Nanobody variants against a bacterial DUF5615 domain-containing protein

This site on a bacterial DUF5615 domain-containing protein mixes nonpolar side chains with acidic and basic ones, where a helical surface runs beside a strand. A binder has to cover the nonpolar surface while compensating any charged or backbone groups that it takes out of water. All structures here are generated by a model, and the effects on binding are predicted by evaluating those interfaces, not measured.

Target sequence: MTLLVDNQLPLALARYLAANGWDCIHVQDIGLDAVEDRVIWQYAKERGLTIITKDEDFQLFANAQRSIPPQVVWVRLGNCRKVVLLEAFSKILPALRDMLAAGDAVIEIR

Starting nanobody: EVQLVESGGGLVQAGGSLRLSCAASGFTFSTSVMDWYRQAPGKQRVVVASIFSNGTTRYSNSVKGRFTISRDNAKNTVYLQMNSLKPEDTAVYYCAALVKPTRTILLLYWGQGTQVTVSS

Here is the predicted structure of the unmutated complex.
Amino acid sequence: MTLLVDNQLPLALARYLAANGWDCIHVQDIGLDAVEDRVIWQYAKERGLTIITKDEDFQLFANAQRSIPPQVVWVRLGNCRKVVLLEAFSKILPALRDMLAAGDAVIEIR
Amino acid sequence: EVQLVESGGGLVQAGGSLRLSCAASGFTFSTSVMDWYRQAPGKQRVVVASIFSNGTTRYSNSVKGRFTISRDNAKNTVYLQMNSLKPEDTAVYYCAALVKPTRTILLLYWGQGTQVTVSS
Repeated sequence: MTLLVDNQLPLALARYLAANGWDCIHVQDIGLDAVEDRVIWQYAKERGLTIITKDEDFQLFANAQRSIPPQVVWVRLGNCRKVVLLEAFSKILPALRDMLAAGDAVIEIR
Repeated sequence: EVQLVESGGGLVQAGGSLRLSCAASGFTFSTSVMDWYRQAPGKQRVVVASIFSNGTTRYSNSVKGRFTISRDNAKNTVYLQMNSLKPEDTAVYYCAALVKPTRTILLLYWGQGTQVTVSS
């Protein structure tokens, strides 16, 4: 599965995930860093991507659609420094892999 | 409300021992993954030891053989026994919990930290 990191999360997160064996890109990598959330949603849906985001809108889109793709990882860790965010992801990665494999539309981290 | 409260830090001479405790409340402790992290001055916070709900443990190479993590589910407490302490072990030590209350929610909790200072 391919992960797509939304613009509200740092590029460094996408690079960290890629370095740790995930197929992962950031919206900046594909020129979608200044577009509406609905454009990003449709892009991910068409390509079977998993969206990693802080934005509530994507979980609302997922709940309205009631099917995958896309899956949404909704990050609710608050405003935290880049280093703290990466530490959190290093801790959750094994659980996140299993949860995504289970096929639920929205996974929440808080 | 969730609380993780570290204790047992202090000043100790190189070669000495300390035992850290972390008292947990506000979540189901017996199914959590508990960690000890440390942050040395000017460095990133790194994991030093982990204990899973089934009792399985993991250690960083820098502490393996010297530190022992354990848990007491009856007391909702995780411990770090630190032996053969070195000046390089000087850091703030943090207790952390990873909790999965449902199949779709991950919760991360951190304590406030306890200072360990190892003098040469």

In the starting design, the binder's CDR3 pairs with the target strand, with Thr104, Leu106 and Leu108 making backbone hydrogen bonds along target Glu108 and Arg110. Each step is made on the best design so far, called the reference, and compared with it. Replacements are carried forward only where stated.

Step 1, p.Val33Ile + p.Ile105Val + p.Leu106Asn, underperforms in silico. In the reference, binder Leu106 lies among target Ile92, Ala95, Met99 and Ile109, nonpolar company that probably suits an amide poorly. The variant cannot be placed reliably, so its contacts are unknown, and the milder CDR1 and CDR3 replacements may contribute.

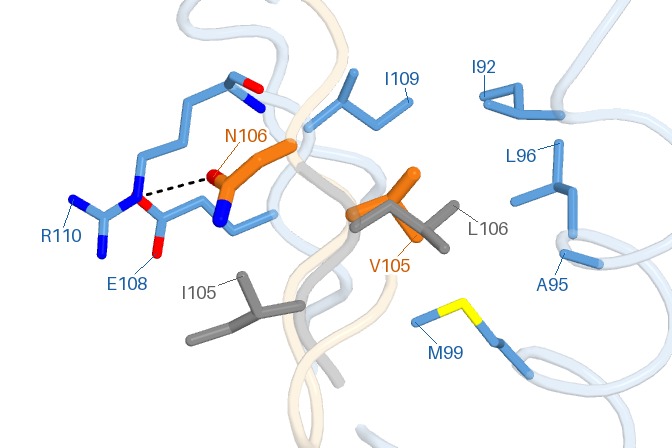
Binder p.Leu106Asn + p.Ile105Val near target Ile92, Met99 and Arg110, with old side chains gray, new ones orange and target residues blue. Here and below, any dashes link polar atoms that lie close in one sampled model; some don't hold up in repeat predictions, and the text doesn't count them.

In step 2, p.Phe52Tyr + p.Lys100Arg + p.Leu108Phe ranks worse. Binder Phe52 in CDR2 has no persistent contact, Lys100 rests on target Met99, and binder Leu108 meets target Ala88, Lys91 and Ile92. Each replacement keeps the broad character of its residue, and without a dependable structure the contacts do not explain the loss.

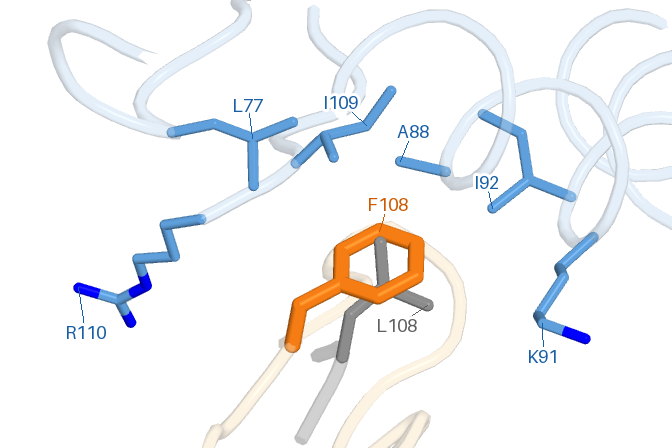
Binder p.Leu108Phe beside target Leu77, Ala88, Lys91 and Ile92.

Step 3 makes p.Arg103Met + p.Ile105Glu + p.Leu107Ile, and predicted binding is reduced. Methionine cannot keep the salt bridge from binder Arg103 to target Asp104, a plausible cost. The other replacements alter side chains lying against target Arg110, but the model is too uncertain to show whether the glutamate pairs with it.

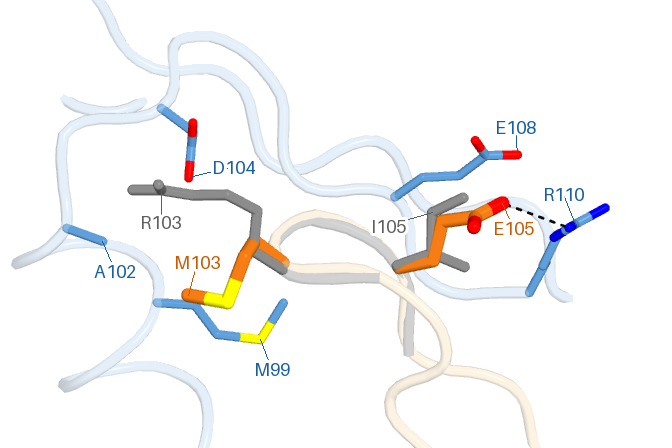
Binder p.Ile105Glu + p.Arg103Met with target Asp104, Glu108 and Arg110.

With p.Arg103Lys + p.Thr104Met + p.Leu106Asp, step 4 is disfavored by the calculation. No clear binding geometry emerges. Lysine preserves the positive charge facing target Asp104, whereas aspartate brings a carboxylate to the leucine's place by target Ile92 and Ile109, where shedding water would probably be costly.

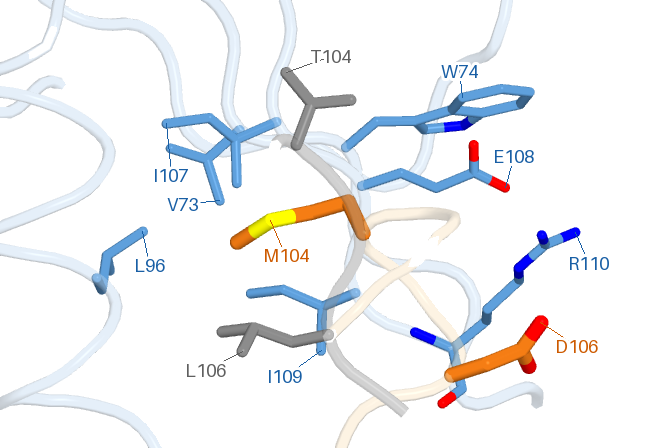
Binder p.Leu106Asp + p.Thr104Met, laid onto the reference pose, near target Ile107, Glu108 and Ile109.

The step 5 variant, p.Asp35Glu + p.Arg103His + p.Leu108Glu, is less likely to bind, by the model. It alters the salt bridges from CDR1 Asp35 to target Lys91 and from CDR3 Arg103 to target Asp104, and puts charge where leucine covers target Ala88 and Ile92. Any of these could hurt, and the new arrangement is unresolved.

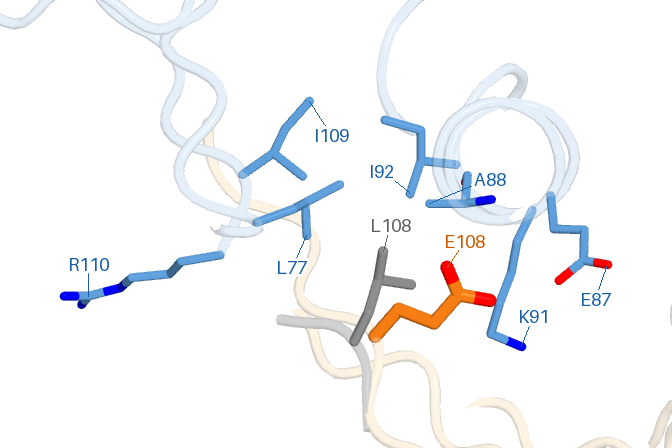
Binder p.Leu108Glu, superimposed on the reference pose, with target Ala88, Lys91 and Ile92.

Step 6, p.Ala96Gln + p.Leu106Tyr + p.Leu107Phe, ranks worse. All three CDR3 residues grow, starting from an alanine that only grazes target Lys91 and leucines that touch target Ile92 and Arg110, respectively. Crowding or a buried tyrosine hydroxyl could be responsible, though there is no trustworthy complex to check.

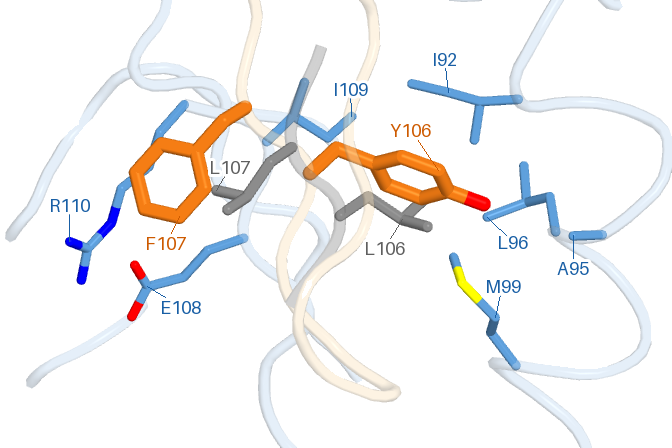
Binder p.Leu106Tyr + p.Leu107Phe near target Ile92, Met99 and Arg110.

In step 7, p.Ala97Ser + p.Arg103Glu + p.Leu108Val underperforms in silico. Binder Ala97 hardly reaches target Lys91, so the other replacements are likelier causes. Glutamate could repel target Asp104, and the shorter valine may cover less of target Ala88 and Ile92. The variant's own contacts remain uncertain.

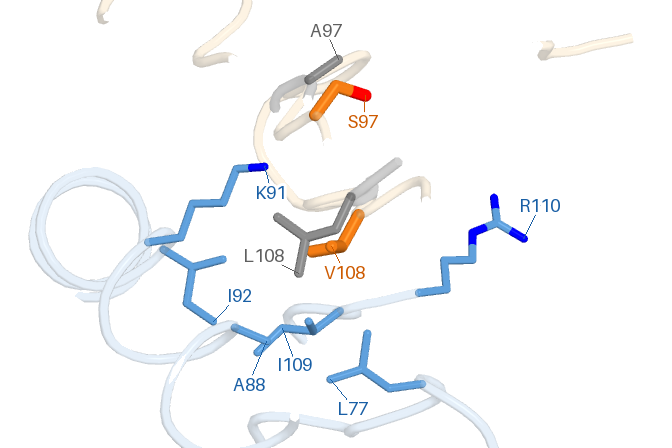
Binder p.Leu108Val + p.Ala97Ser beside target Ala88, Lys91 and Ile92.

Step 8 introduces p.Ile105Leu + p.Leu106Glu + p.Leu107Phe, which the calculation disfavors. The residues against target Arg110 stay nonpolar, while the one facing target Ile92 and Met99 becomes acidic. The model settles on no pose, and as with aspartate, burying a charge there is a likely penalty.

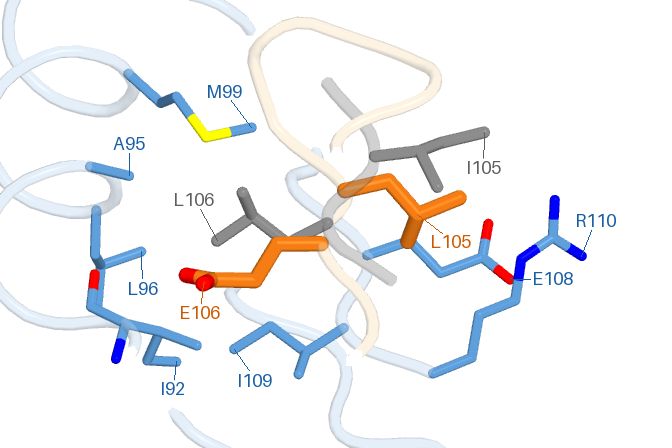
Binder p.Leu106Glu + p.Ile105Leu, laid onto the reference pose, with target Ile92, Met99 and Arg110.

For p.Asp35Gln + p.Leu98Gly + p.Thr104Asn in step 9, predicted binding is reduced. In the reference, target Lys91 has a countercharge in binder Asp35 and a nonpolar neighbor in binder Leu98. Removing both probably matters more than exchanging Thr104, whose hydrogen bonding to target Glu108 uses the backbone, but no reliable structure confirms this.

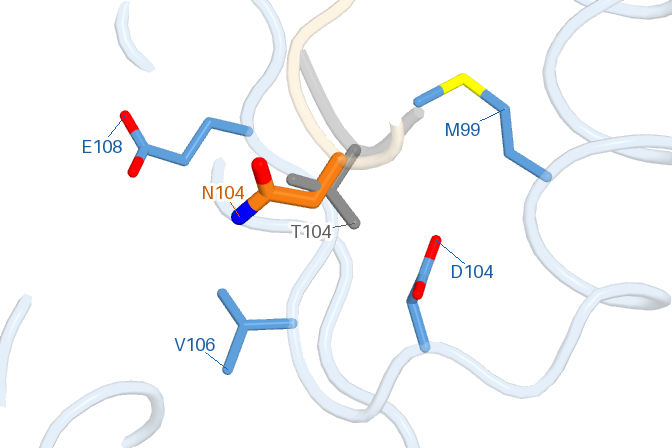
Binder p.Thr104Asn near target Asp104, Val106 and Glu108.

Step 10, p.Asp35Ile + p.Ala97Leu + p.Leu98Tyr, ranks worse. All three binder positions border target Lys91. Taking away its acidic partner while adding bulk could leave the lysine crowded and its charge uncompensated, although the variant's placement is uncertain.

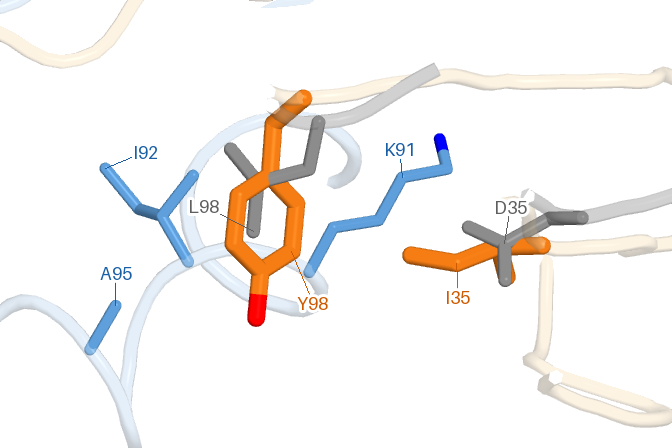
Binder p.Leu98Tyr + p.Asp35Ile with target Lys91, Ile92 and Ala95.

With p.Leu106Trp + p.Leu107Tyr + p.Leu108Thr, the step 11 design is less likely to bind, by the model. The run of leucines along the target strand is gone, and no convincing complex results. Tryptophan may be too large for the space by target Ile92 and Met99, and threonine too small and polar for the surface at target Ala88.

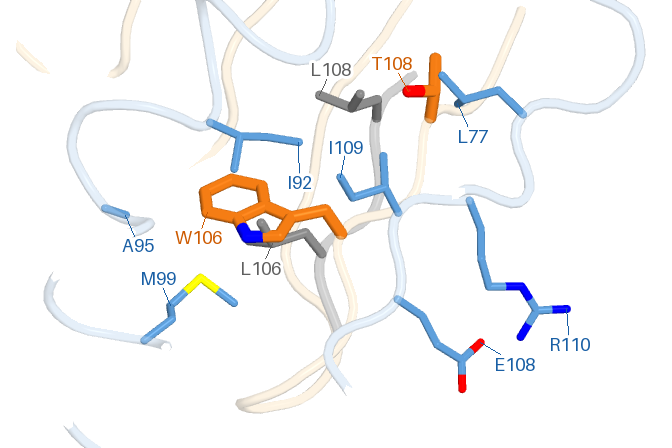
Binder p.Leu106Trp + p.Leu108Thr near target Leu77, Ile92, Met99 and Ile109.

In step 12, p.Asn54Asp + p.Lys100Arg + p.Leu107Glu outperforms the reference in silico. Binder Glu107 still lies along target Arg110 and now forms a salt bridge with it, which leucine cannot do. Binder Arg100 keeps the contact with target Met99, and CDR2 position 54 has no lasting contact before or after. The new charge pair is the likeliest explanation, though it is not tested alone. All three replacements enter the reference.

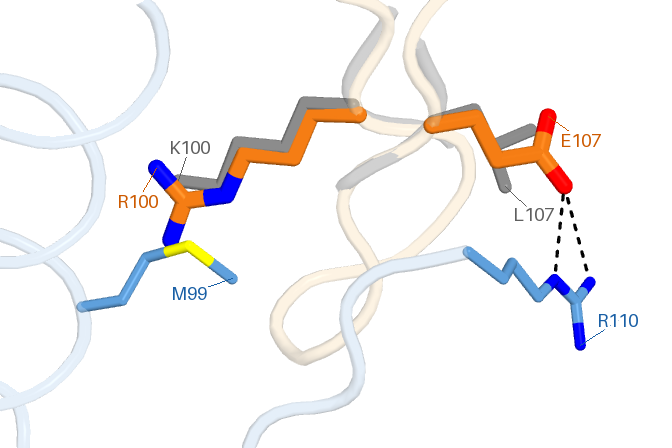
Binder p.Leu107Glu + p.Lys100Arg with target Met99 and Arg110.

Step 13, p.Arg58Tyr + p.Arg100Phe + p.Glu107Tyr, ranks far worse. Tyrosine cannot maintain the salt bridge to target Arg110, and a rigid ring replaces the flexible arginine against target Met99. CDR2 Arg58 has no stable contact in this reference. The lost charge pair probably contributes, but the variant cannot be positioned with confidence.

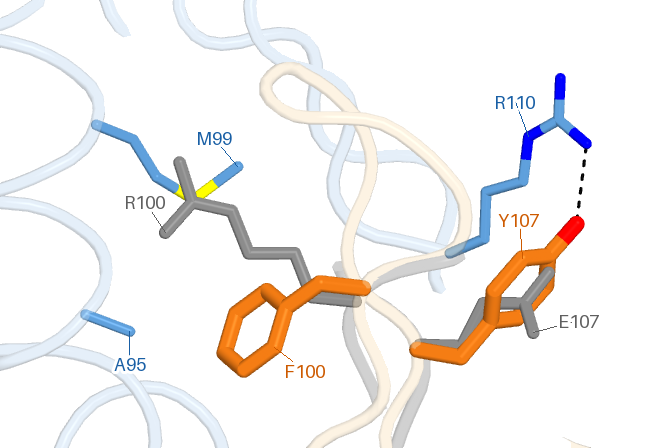
Binder p.Arg100Phe + p.Glu107Tyr near target Ala95, Met99 and Arg110.

Step 14 makes p.Thr104Arg + p.Ile105Thr + p.Leu108Phe, and predicted binding is greatly improved. Like the leucine in the reference, binder Phe108 touches target Leu77, Ala88 and Ile92 and bonds to the backbone of target Arg110, though it gives up contact with target Lys91. Its ring may fill this nonpolar patch better. Binder Arg104 keeps the strand pairing and brings positive charge against target Asp104, without a modelled salt bridge, while binder Thr105 stays on target Arg110.

Hydrogen bonds also appear elsewhere, from framework Tyr37 to target Lys91, and from binder Arg58 and Arg103 to the backbones of target Ser90 and Ala102, respectively. No single replacement can take the credit, especially as p.Leu108Phe also belongs to the losing set in step 2. All three are carried forward.

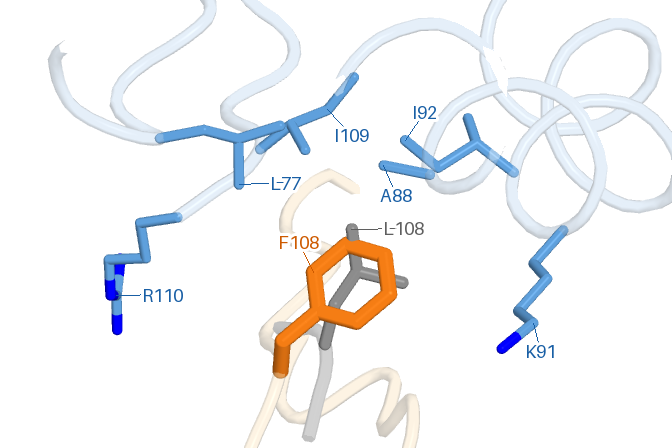
Binder p.Leu108Phe among target Leu77, Ala88, Ile92 and Arg110.

In step 15, p.Arg103Ile + p.Arg104Ala + p.Phe108Leu is strongly disfavored by the calculation. It removes the arginines beside target Asp104, including the side chain bonded to target Ala102, and withdraws the ring from target Leu77 and Ile92. Both charge pairing and packing may suffer, but no reliable pose distinguishes them.

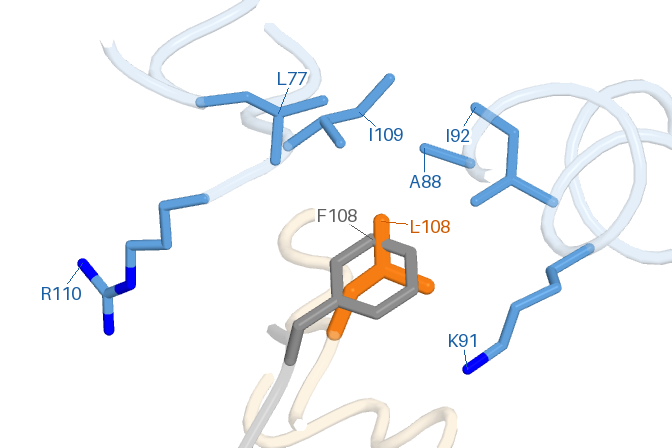
Binder p.Phe108Leu beside target Leu77, Ala88 and Ile92.

Step 16, p.Phe52Arg + p.Leu98Val + p.Leu106Ile, underperforms in silico by a wide margin. Both binder leucines touch target Ile92, and their replacements branch closer to the backbone, so shape may matter as well as hydrophobicity. Arginine also adds positive charge where Phe52 skims target Lys91 and Pro94. The resulting contacts are undetermined.

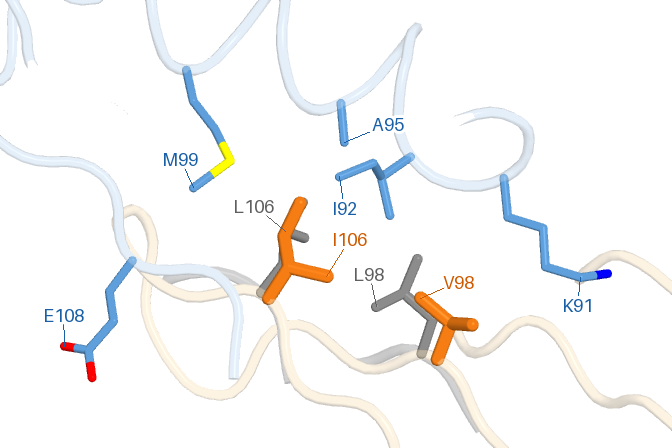
Binder p.Leu106Ile + p.Leu98Val with target Lys91, Ile92, Ala95 and Met99.

The step 17 variant, p.Arg58Leu + p.Leu98Glu + p.Glu107Ser, is far less likely to bind, by the model. It lacks the side chains that hydrogen-bond to target Ser90 and pair with target Arg110, and it has a carboxylate where leucine covers target Lys91 and Ile92. These costs may add up, although the model offers no firm geometry.

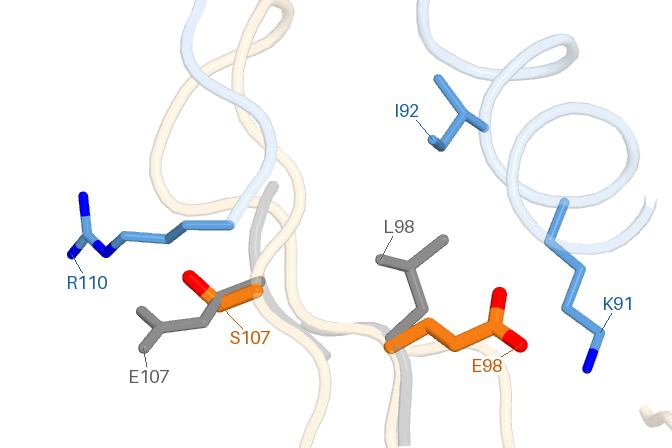
Binder p.Leu98Glu + p.Glu107Ser, superimposed on the reference pose, near target Lys91, Ile92 and Arg110.

With p.Phe52Tyr + p.Arg100Phe + p.Leu106Tyr in step 18, predicted binding is sharply reduced. Tyrosine again takes the leucine's place by target Ile92, Ala95 and Met99, where its size and hydroxyl may fit badly. The complex is poorly defined, and each of these replacements appears in an earlier losing set, so the blame cannot be divided.

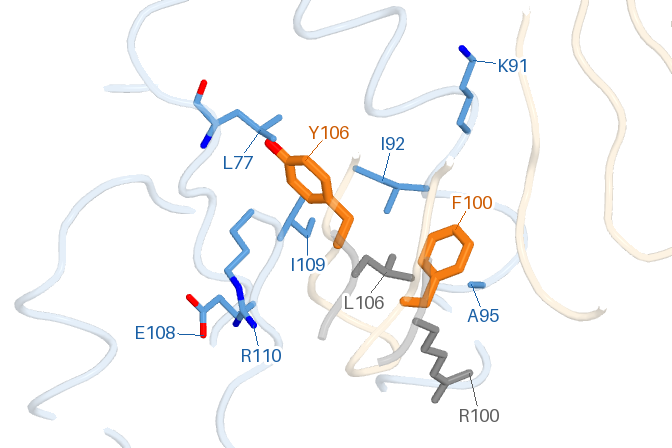
Binder p.Leu106Tyr + p.Arg100Phe, laid onto the reference pose, with target Ile92, Ala95 and Ile109.

Step 19, p.Arg100Tyr + p.Arg104Met + p.Leu106Phe, ranks worse. The strand pairing survives, binder Phe106 additionally reaches target Leu96, Ile107 and Ile109, and binder Phe108 also touches target Ile109. However, binder position 100 shifts from target Met99 to Ala95, methionine offers target Asp104 no countercharge, and binder Arg103 loses its hydrogen bond to target Ala102. A ring can therefore fit at binder position 106, but the wider nonpolar contact apparently does not offset the other changes.

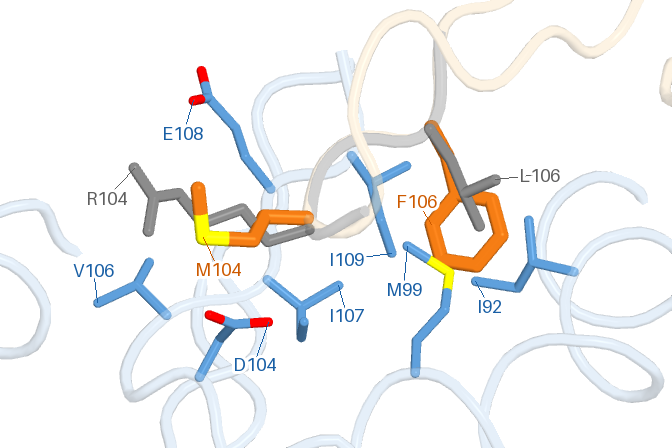
Binder p.Leu106Phe + p.Arg104Met near target Ile92, Met99, Asp104 and Ile109.

The best design overall comes from step 14 and carries p.Asn54Asp + p.Lys100Arg + p.Thr104Arg + p.Ile105Thr + p.Leu107Glu + p.Leu108Phe. It ranks far better than the start, and its interface is predicted with moderate confidence.

Final nanobody: EVQLVESGGGLVQAGGSLRLSCAASGFTFSTSVMDWYRQAPGKQRVVVASIFSDGTTRYSNSVKGRFTISRDNAKNTVYLQMNSLKPEDTAVYYCAALVRPTRRTLEFYWGQGTQVTVSS

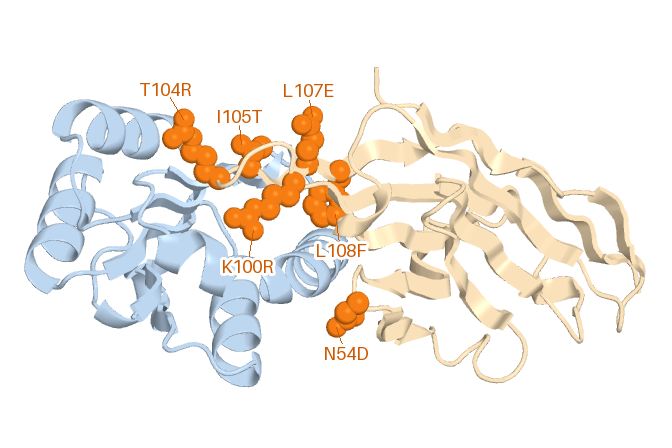
The whole final complex, with the target pale blue, the binder pale orange and the side chains that differ from the start as orange spheres.

The predictions favor a CDR3 that pairs its backbone with target Glu108 and Arg110 through binder positions 104, 106 and 108, and turns nonpolar side chains toward the helical surface. The preferred combination has leucine at 106, against target Ile92, Ala95 and Met99, and phenylalanine at 108, against target Leu77, Ala88 and Ile92. Around this core they favor complementary charge: binder Glu107 for target Arg110, binder Arg103 and Arg104 near target Asp104, and binder Asp35 for target Lys91. Binder Tyr37 and Leu98 also engage that lysine, while binder Arg58 and Arg100 reach target Ser90 and Met99.

Because replacements are always made in groups, these preferences for individual positions are inferences. The predictions disfavor sets that put polar or acidic residues at binder positions 106 or 108, exchange Leu98 or Leu106 even for other nonpolar shapes, or remove the charged partners of target Lys91, Asp104 and Arg110.